# Fitting an antibody Fv to an arginine-rich loop and its neighboring helices

This site poses a mixed chemical problem: three consecutive arginines lie close to a glutamate and several aromatic rings, so a binder meets positive charge, negative charge and flat surfaces within a small area. The target is the lineage-specific thermal regulator protein from Planctomycetota, possibly a single domain of it. All structures and binding changes here are computed for each variant, and none is measured.

Target sequence: MSGFDADLWRGSLEMMVLSALADGPKYGYLIQARLKESSGEKLSLQAGTLYPILHRLEASKLVKARWDEGTGRRRKWYELTAAGRKQLTHQVREWHSFVECIRGVLGSAFEPGMNPA

Starting Fv: VH: EVQLLESGGGLVQPGGSLRLSCAASGFTFSKYDMSWVRQAPGKGLEWVSAIRDDGSKTYYADSVKGRFTISRDNSKNTLYLQMNSLRDEDTAVYYCAKVKYPYDGMPFDDWGQGTLVTVSS VL: DIQMTQSPSSLSASVGDRVTITCQASQDIENDLNWYQQRPGKAPKLLIFEAEILHTGVPSRFSGSGSGTDFTFTISSLQPEDIATYYCQQTEKYPLTFGQGTKLEIK

Here is the predicted structure of the unmutated complex.
Amino acid sequence: MSGFDADLWRGSLEMMVLSALADGPKYGYLIQARLKESSGEKLSLQAGTLYPILHRLEASKLVKARWDEGTGRRRKWYELTAAGRKQLTHQVREWHSFVECIRGVLGSAFEPGMNPA
Amino acid sequence: EVQLLESGGGLVQPGGSLRLSCAASGFTFSKYDMSWVRQAPGKGLEWVSAIRDDGSKTYYADSVKGRFTISRDNSKNTLYLQMNSLRDEDTAVYYCAKVKYPYDGMPFDDWGQGTLVTVSS
Amino acid sequence: DIQMTQSPSSLSASVGDRVTITCQASQDIENDLNWYQQRPGKAPKLLIFEAEILHTGVPSRFSGSGSGTDFTFTISSLQPEDIATYYCQQTEKYPLTFGQGTKLEIK
């Protein structure tokens, strides 16, 4: 079964968007394509979900945007700021801490191959 | 409420000229790119021209390049299309359209009702 | 120039039917594909932009999908007021181009 439950993704979407910009500026379609490629085709982030996240990130100064006509028409390019790179690092650390917290709570149920049914 | 009202259409002979206007209201006109789209009777939609929100760049379909000039007056909230050297194939309803911002896809989210231009000898 | 080809050119369907219209671009246009509805005697109306995003106020029975060169527009349950001609439009490159249109009629 490709893809994950949407509830599992929800808390990580901002971190994933920041990560998609880590190797350089991208416009919206390229961010979607990068996330789809990086997830092994399991993450298909819709534009209707992506643009509110980008708006919030820009308002928080974690990304900056500029218009550019590199391919014939104007596109809005997004790029991580220094603050955005620091936030990505912080969120990755928080995510690791969260996973370890959940591992502790789940105990033996967390181990692969266990079927506590 | 966004409103776009085209005017200036009419009957003209081949080789003649017309100037179309589109009066805009209900949005901050100077923040949006604008476009002209035409539709010949019984035919599909054909994009004609586009202009940047500040007027700094203009774009034309090959079929009208050199004959049509798009312009805007942001102080009057008005878009223009000057049409020169008109031909029979320019006969169409001409629509004014607003580009949706801030999306990259350039969708035309509001359209006028159109003005008919008839080029007939 | 990017040529946009719609299929079918016309179709007839009954109220409640699922209707599918396709649009093919002559080259990769990413997701820069919009869908418009034009009712007889009226101006076009934006339904879907960036291939899949429903414009504000558009009923949820309308949907779009696709990327690259192949795009699909669907009406999940046809209503009488959906009689119209439907156009796809690419906005990847100037000149912007429309498909030839698909005329939808009710049986």

Binder residues are marked HC (heavy chain) or LC (light chain) and numbered sequentially along each chain. Unmarked residues belong to the target. Each variant is compared with the parent sequence, the best design up to that point.

## CDR-L1 at Y27 and Y29

The first variant is LC E30→S + LC N31→F. In CDR-L1, LC E30 hydrogen-bonds to Y27, rests against Y27 and Y29, and forms a salt bridge with R75. LC N31 touches Y29 and hydrogen-bonds to Q32. There is reason to expect that the pair makes binding much weaker. No reliable placement emerges for the binder. Losing two polar side chains may be the cause, but their effects cannot be separated.

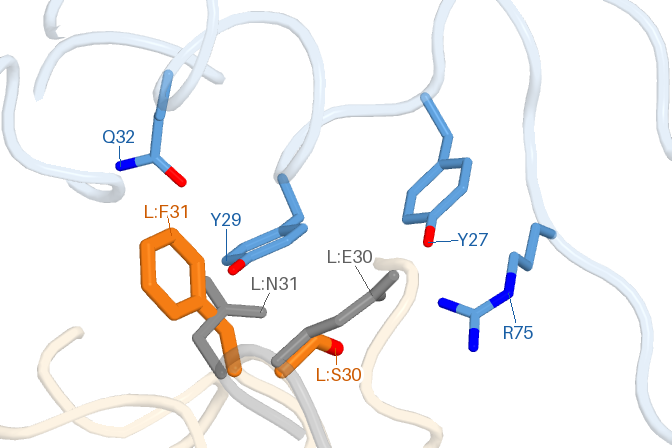
LC E30→S + LC N31→F near Y27, Y29, Q32 and R75, with old side chains gray, new ones orange and target residues blue. Dashes in these pictures mark polar contacts in a single prediction; the text counts only contacts that most of the models share.

## CDR-H2 at E69 and R74

HC R52→F + LC K93→G changes both chains. HC R52 pairs with E69 but also lies against the like-charged R74, while LC K93, in CDR-L3, has no lasting contact. Carrying both mutations, the binder is predicted to bind about as well as the parent. The phenylalanine lies against E69 and R74, the glycine stays out of contact, and HC D53 gains a salt bridge with R74. Relief of repulsion may offset the lost ion pair.

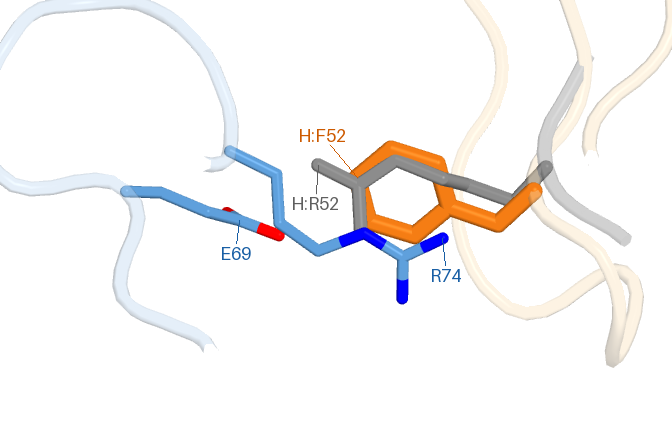
HC R52→F beside E69 and R74.

HC R52→I removes the same arginine from E69 and R74, this time alone. The predicted effect on binding is essentially nil. Isoleucine keeps contact with R74, and LC K93 now touches G72. The arginine's salt bridge seems dispensable, perhaps because HC K57 also pairs with E69.

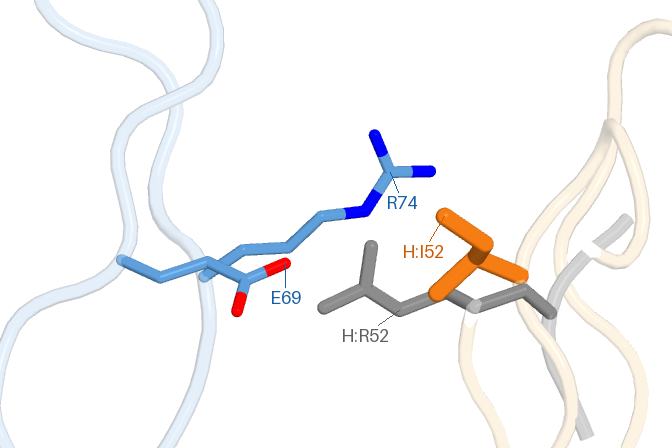
HC R52→I with E69 and R74.

HC D53→Y replaces the adjacent aspartate, which only grazes R74 in the parent. This mutation is expected to weaken binding. The modelled complex is too uncertain for its contacts to be read, though a negative charge near R74 may be useful even without close contact.

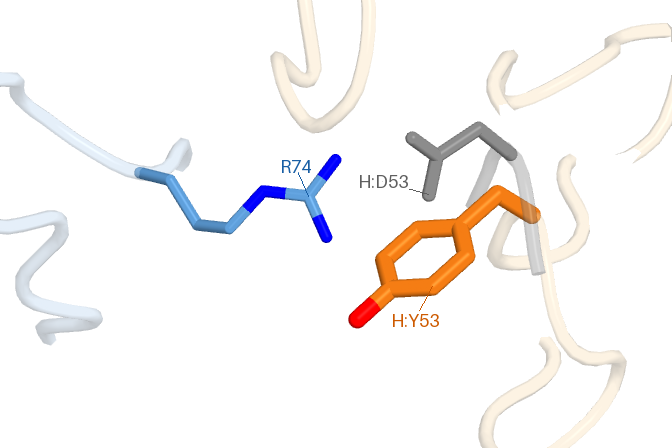
HC D53→Y near R74.

## The light chain around Y29 and R75

LC E30→W puts a large ring in place of the glutamate that meets Y27, Y29 and R75. With it, predicted binding is severely impaired, and the binder finds no dependable position. Tryptophan cannot accept a hydrogen bond as a carboxylate does, and its bulk may add to the cost.

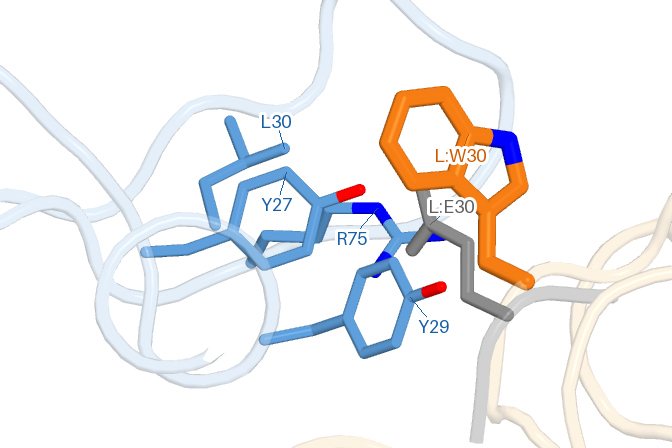
LC E30→W among Y27, Y29, L30 and R75.

LC E30→L replaces the same contacts with a nonpolar side chain closer to glutamate in size. The computed direction for binding is downward. Leucine touches only Y29, and although HC D53 gains a bridge to R74, this apparently does not repay the lost links to Y27 and R75.

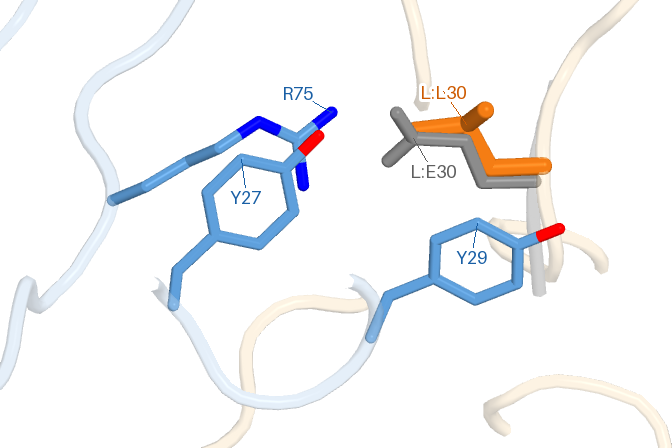
LC E30→L with Y27, Y29 and R75.

LC E92→Y removes a CDR-L3 glutamate that forms a salt bridge with R75. There is reason to expect stronger binding, and this variant becomes the parent sequence. The tyrosine lies against R75 and hydrogen-bonds to it through the binder's backbone, while HC D53 gains a bridge to R74. With LC D32 already countering R75, a ring may serve better here than another acid.

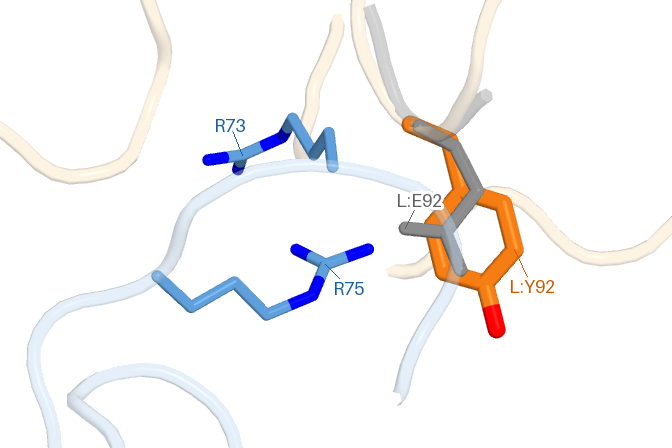
LC E92→Y beside R73 and R75.

## CDR-H3 at R73

HC M106→E introduces an acid where methionine rests against R73. Carrying it, the binder is impaired in predicted binding. The glutamate still touches R73 but forms no salt bridge. It probably pays the cost of shedding water without gaining a charge partner.

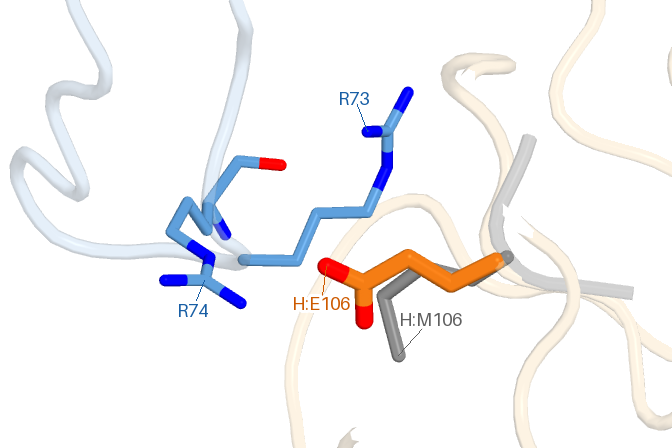
HC M106→E near R73 and R74.

## CDR-L1 and the tyrosine pair

LC E30→F alters a glutamate that, in the current parent, hydrogen-bonds to Y27 and touches Y27 and Y29, without a bridge to R75. Predicted binding falls sharply. Phenylalanine retains only the Y29 contact. Every replacement tried here fares worse, which points to the carboxylate's interaction with Y27 as the likely common loss.

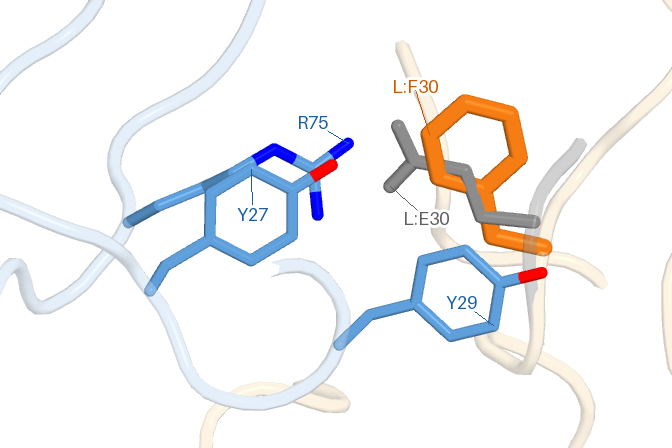
LC E30→F with Y27, Y29 and R75.

## CDR-H2 and CDR-L2

In HC R52→K + LC E52→F, the arginine sits against E69 and R74, while the CDR-L2 glutamate, as modelled in the starting design, touches Q46 and hydrogen-bonds to the backbone of A47. The pair is expected to make binding far weaker, and no trustworthy arrangement of the complex results. The tolerance seen at HC 52 casts suspicion on the LC mutation, but neither is tested alone.

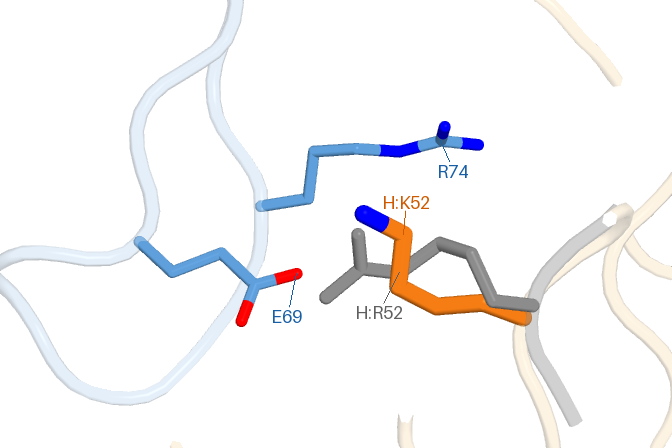
HC R52→K beside E69 and R74.

HC D53→K reverses the charge of a residue that now forms a salt bridge with R74. The binder carrying it is predicted to bind less well. Lysine makes no persistent contact. As with tyrosine here, losing the acid near R74 is a plausible cause, and like-charge repulsion may add to it.

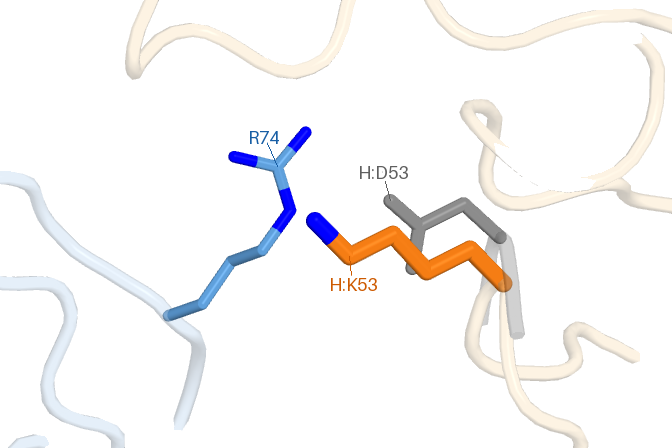
HC D53→K near R74.

## The surface at A47 and G48

HC P107→Y + LC I53→S combines a CDR-H3 proline that has no stable contact with a CDR-L2 isoleucine that covers A47 and G48. The computed direction for binding is upward, and both mutations enter the parent sequence. Neither new side chain holds a contact with the target. Instead, HC Y103 reaches A47, and HC D104 touches Y27 and hydrogen-bonds to the Y29 backbone. The HC D53 bridge to R74 and the packing of LC Y92 against R75 disappear. CDR-H3 may be settling differently, but neither mutation can be credited alone.

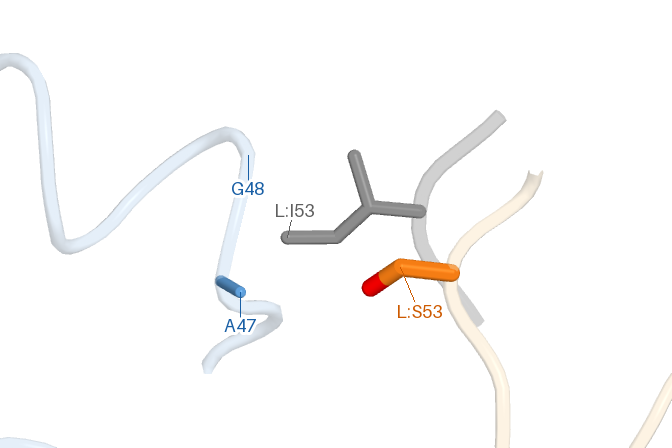
LC I53→S near A47 and G48.

## Around R73, R74 and R75

LC Y92→F removes the hydroxyl from a residue whose backbone hydrogen-bonds to R75. There is reason to expect neither stronger nor weaker binding, so tyrosine stays. The backbone bond survives, and the hydroxyl appears unnecessary.

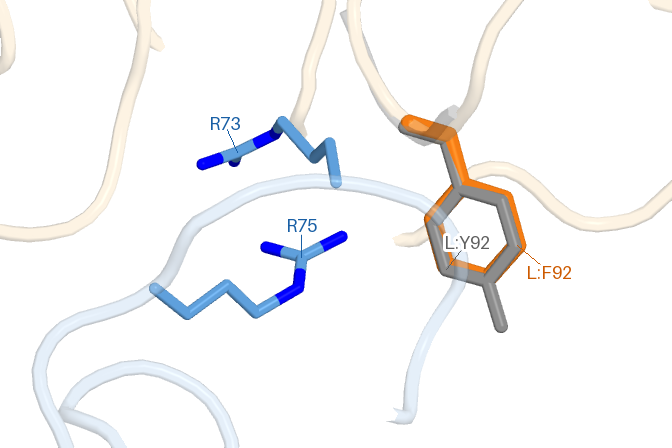
LC Y92→F with R73 and R75.

HC D33→Y + LC K93→E changes the CDR-H1 aspartate paired with R74 and the lysine that now touches G72. With both, modelled binding is impaired. The tyrosine touches and hydrogen-bonds to R74, while the glutamate makes no regular contact. HC D104 and LC Y92 gain packing against R75, but HC R52 loses its contact with R74, HC Y103 leaves A47, and LC Y94 loses a backbone bond to G72. The missing salt bridge may matter, although either mutation could be responsible.

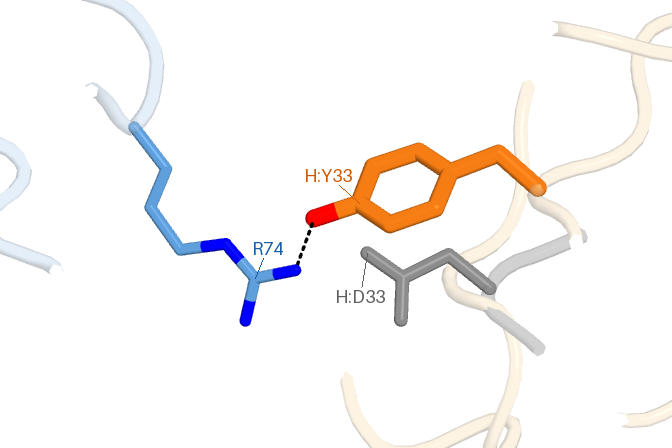
HC D33→Y beside R74.

## CDR-H3 near W67

HC Y101→D replaces a ring that lies against W67 and R74. Predicted binding moves downward. Aspartate only brushes W67, R73 and R74, and HC Y103 loses A47, though LC Y92 regains packing against R75. A small acid probably cannot replace the broad surface of the ring, even with arginines nearby.

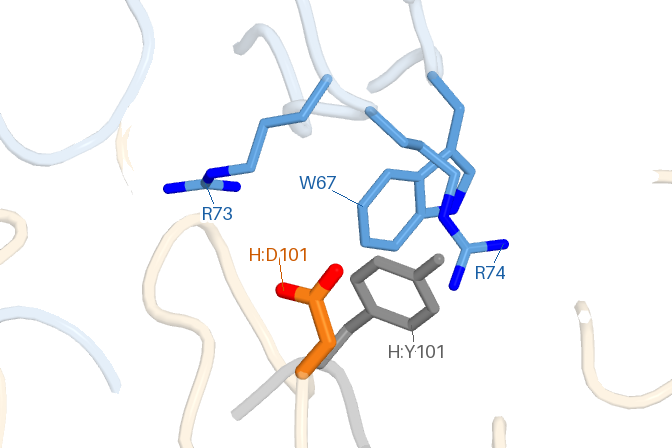
HC Y101→D with W67, R73 and R74.

HC P102→E changes the next residue, a proline with no sustained target contact. This mutation is expected to strengthen binding, and it joins the parent sequence. The glutamate also stays out of contact. HC D104 gains a salt bridge with R75 and gives up its bond to the Y29 backbone, and LC Y94 loses its backbone bond to G72. Greater loop freedom or longer-range attraction to the arginines could contribute, but the contacts do not settle why.

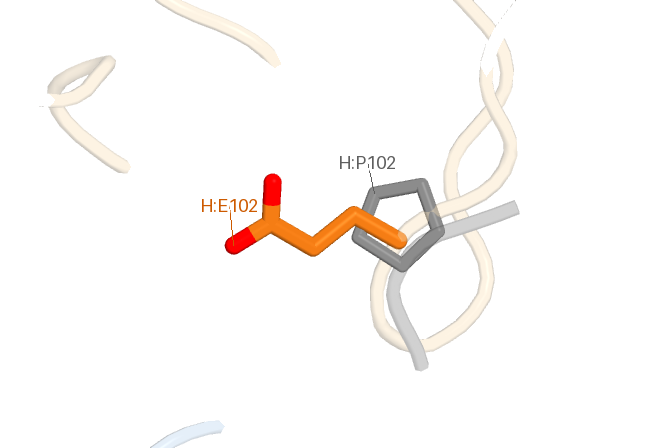
Close-up of HC P102→E, with no target residue near enough to be drawn.

## Both chains at the E69–R75 segment

HC R52→Y + LC D32→E replaces the arginine beside E69 and R74 and lengthens the CDR-L1 acid that bridges R73 and R75. Carrying the pair, the binder is about unchanged in predicted binding, and neither mutation is kept. The tyrosine hydrogen-bonds to E69 and touches E69 and R74, while the glutamate preserves both salt bridges. LC Y94 recovers its bond to G72, but HC Y59 loses its hydrogen bond to E69, HC Y101 its contact with R74, and HC D104 its bridge to R75. Gains and losses may roughly cancel.

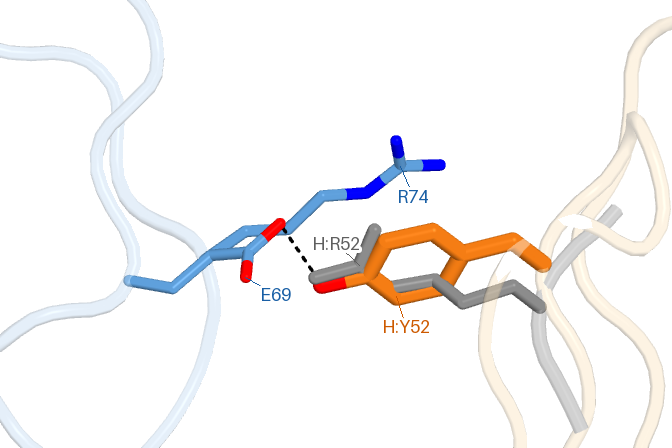
HC R52→Y with E69 and R74.

## What the target asks of a binder

The best design overall carries LC E92→Y + HC P107→Y + LC I53→S + HC P102→E. It is predicted to bind far better than the starting design, with moderate confidence in the modelled interface.

Final Fv: VH: EVQLLESGGGLVQPGGSLRLSCAASGFTFSKYDMSWVRQAPGKGLEWVSAIRDDGSKTYYADSVKGRFTISRDNSKNTLYLQMNSLRDEDTAVYYCAKVKYEYDGMYFDDWGQGTLVTVSS VL: DIQMTQSPSSLSASVGDRVTITCQASQDIENDLNWYQQRPGKAPKLLIFEAESLHTGVPSRFSGSGSGTDFTFTISSLQPEDIATYYCQQTYKYPLTFGQGTKLEIK

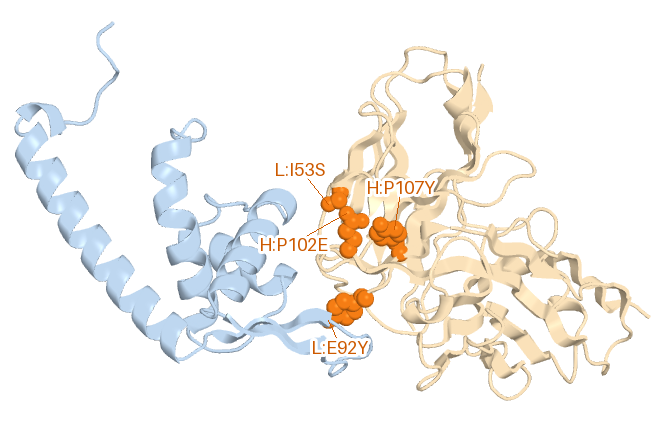
The whole final complex, with the target pale blue, the binder pale orange and side chains that differ from the start as orange spheres.

The predictions favor well-placed acids around the arginines: HC D33 at R74, LC D32 (or probably glutamate) at R73 and R75, and HC D104 at R75. They also favor keeping HC D53, although its bridge comes and goes, and especially LC E30 against Y27 and Y29. HC K57 and HC Y59 meet E69 in the model but are never mutated.

Between these polar contacts, the predictions favor uncharged surfaces: HC Y101 against W67 and R74, HC M106 against R73, and tyrosine or phenylalanine at LC 92 near R75. HC Y103 at A47 and Y51 and LC Y94 at R73 complete the modelled packing. HC 52 tolerates isoleucine and, in paired mutations, aromatic rings. Glutamate at HC 102 and the combination of HC Y107 with LC S53 are favored despite making no steady contact.

The predictions argue against nonpolar or bulky replacements at LC 30, tyrosine or lysine at HC 53, and acids at HC 101 or HC 106, where a nearby arginine is not enough to make a negative charge useful.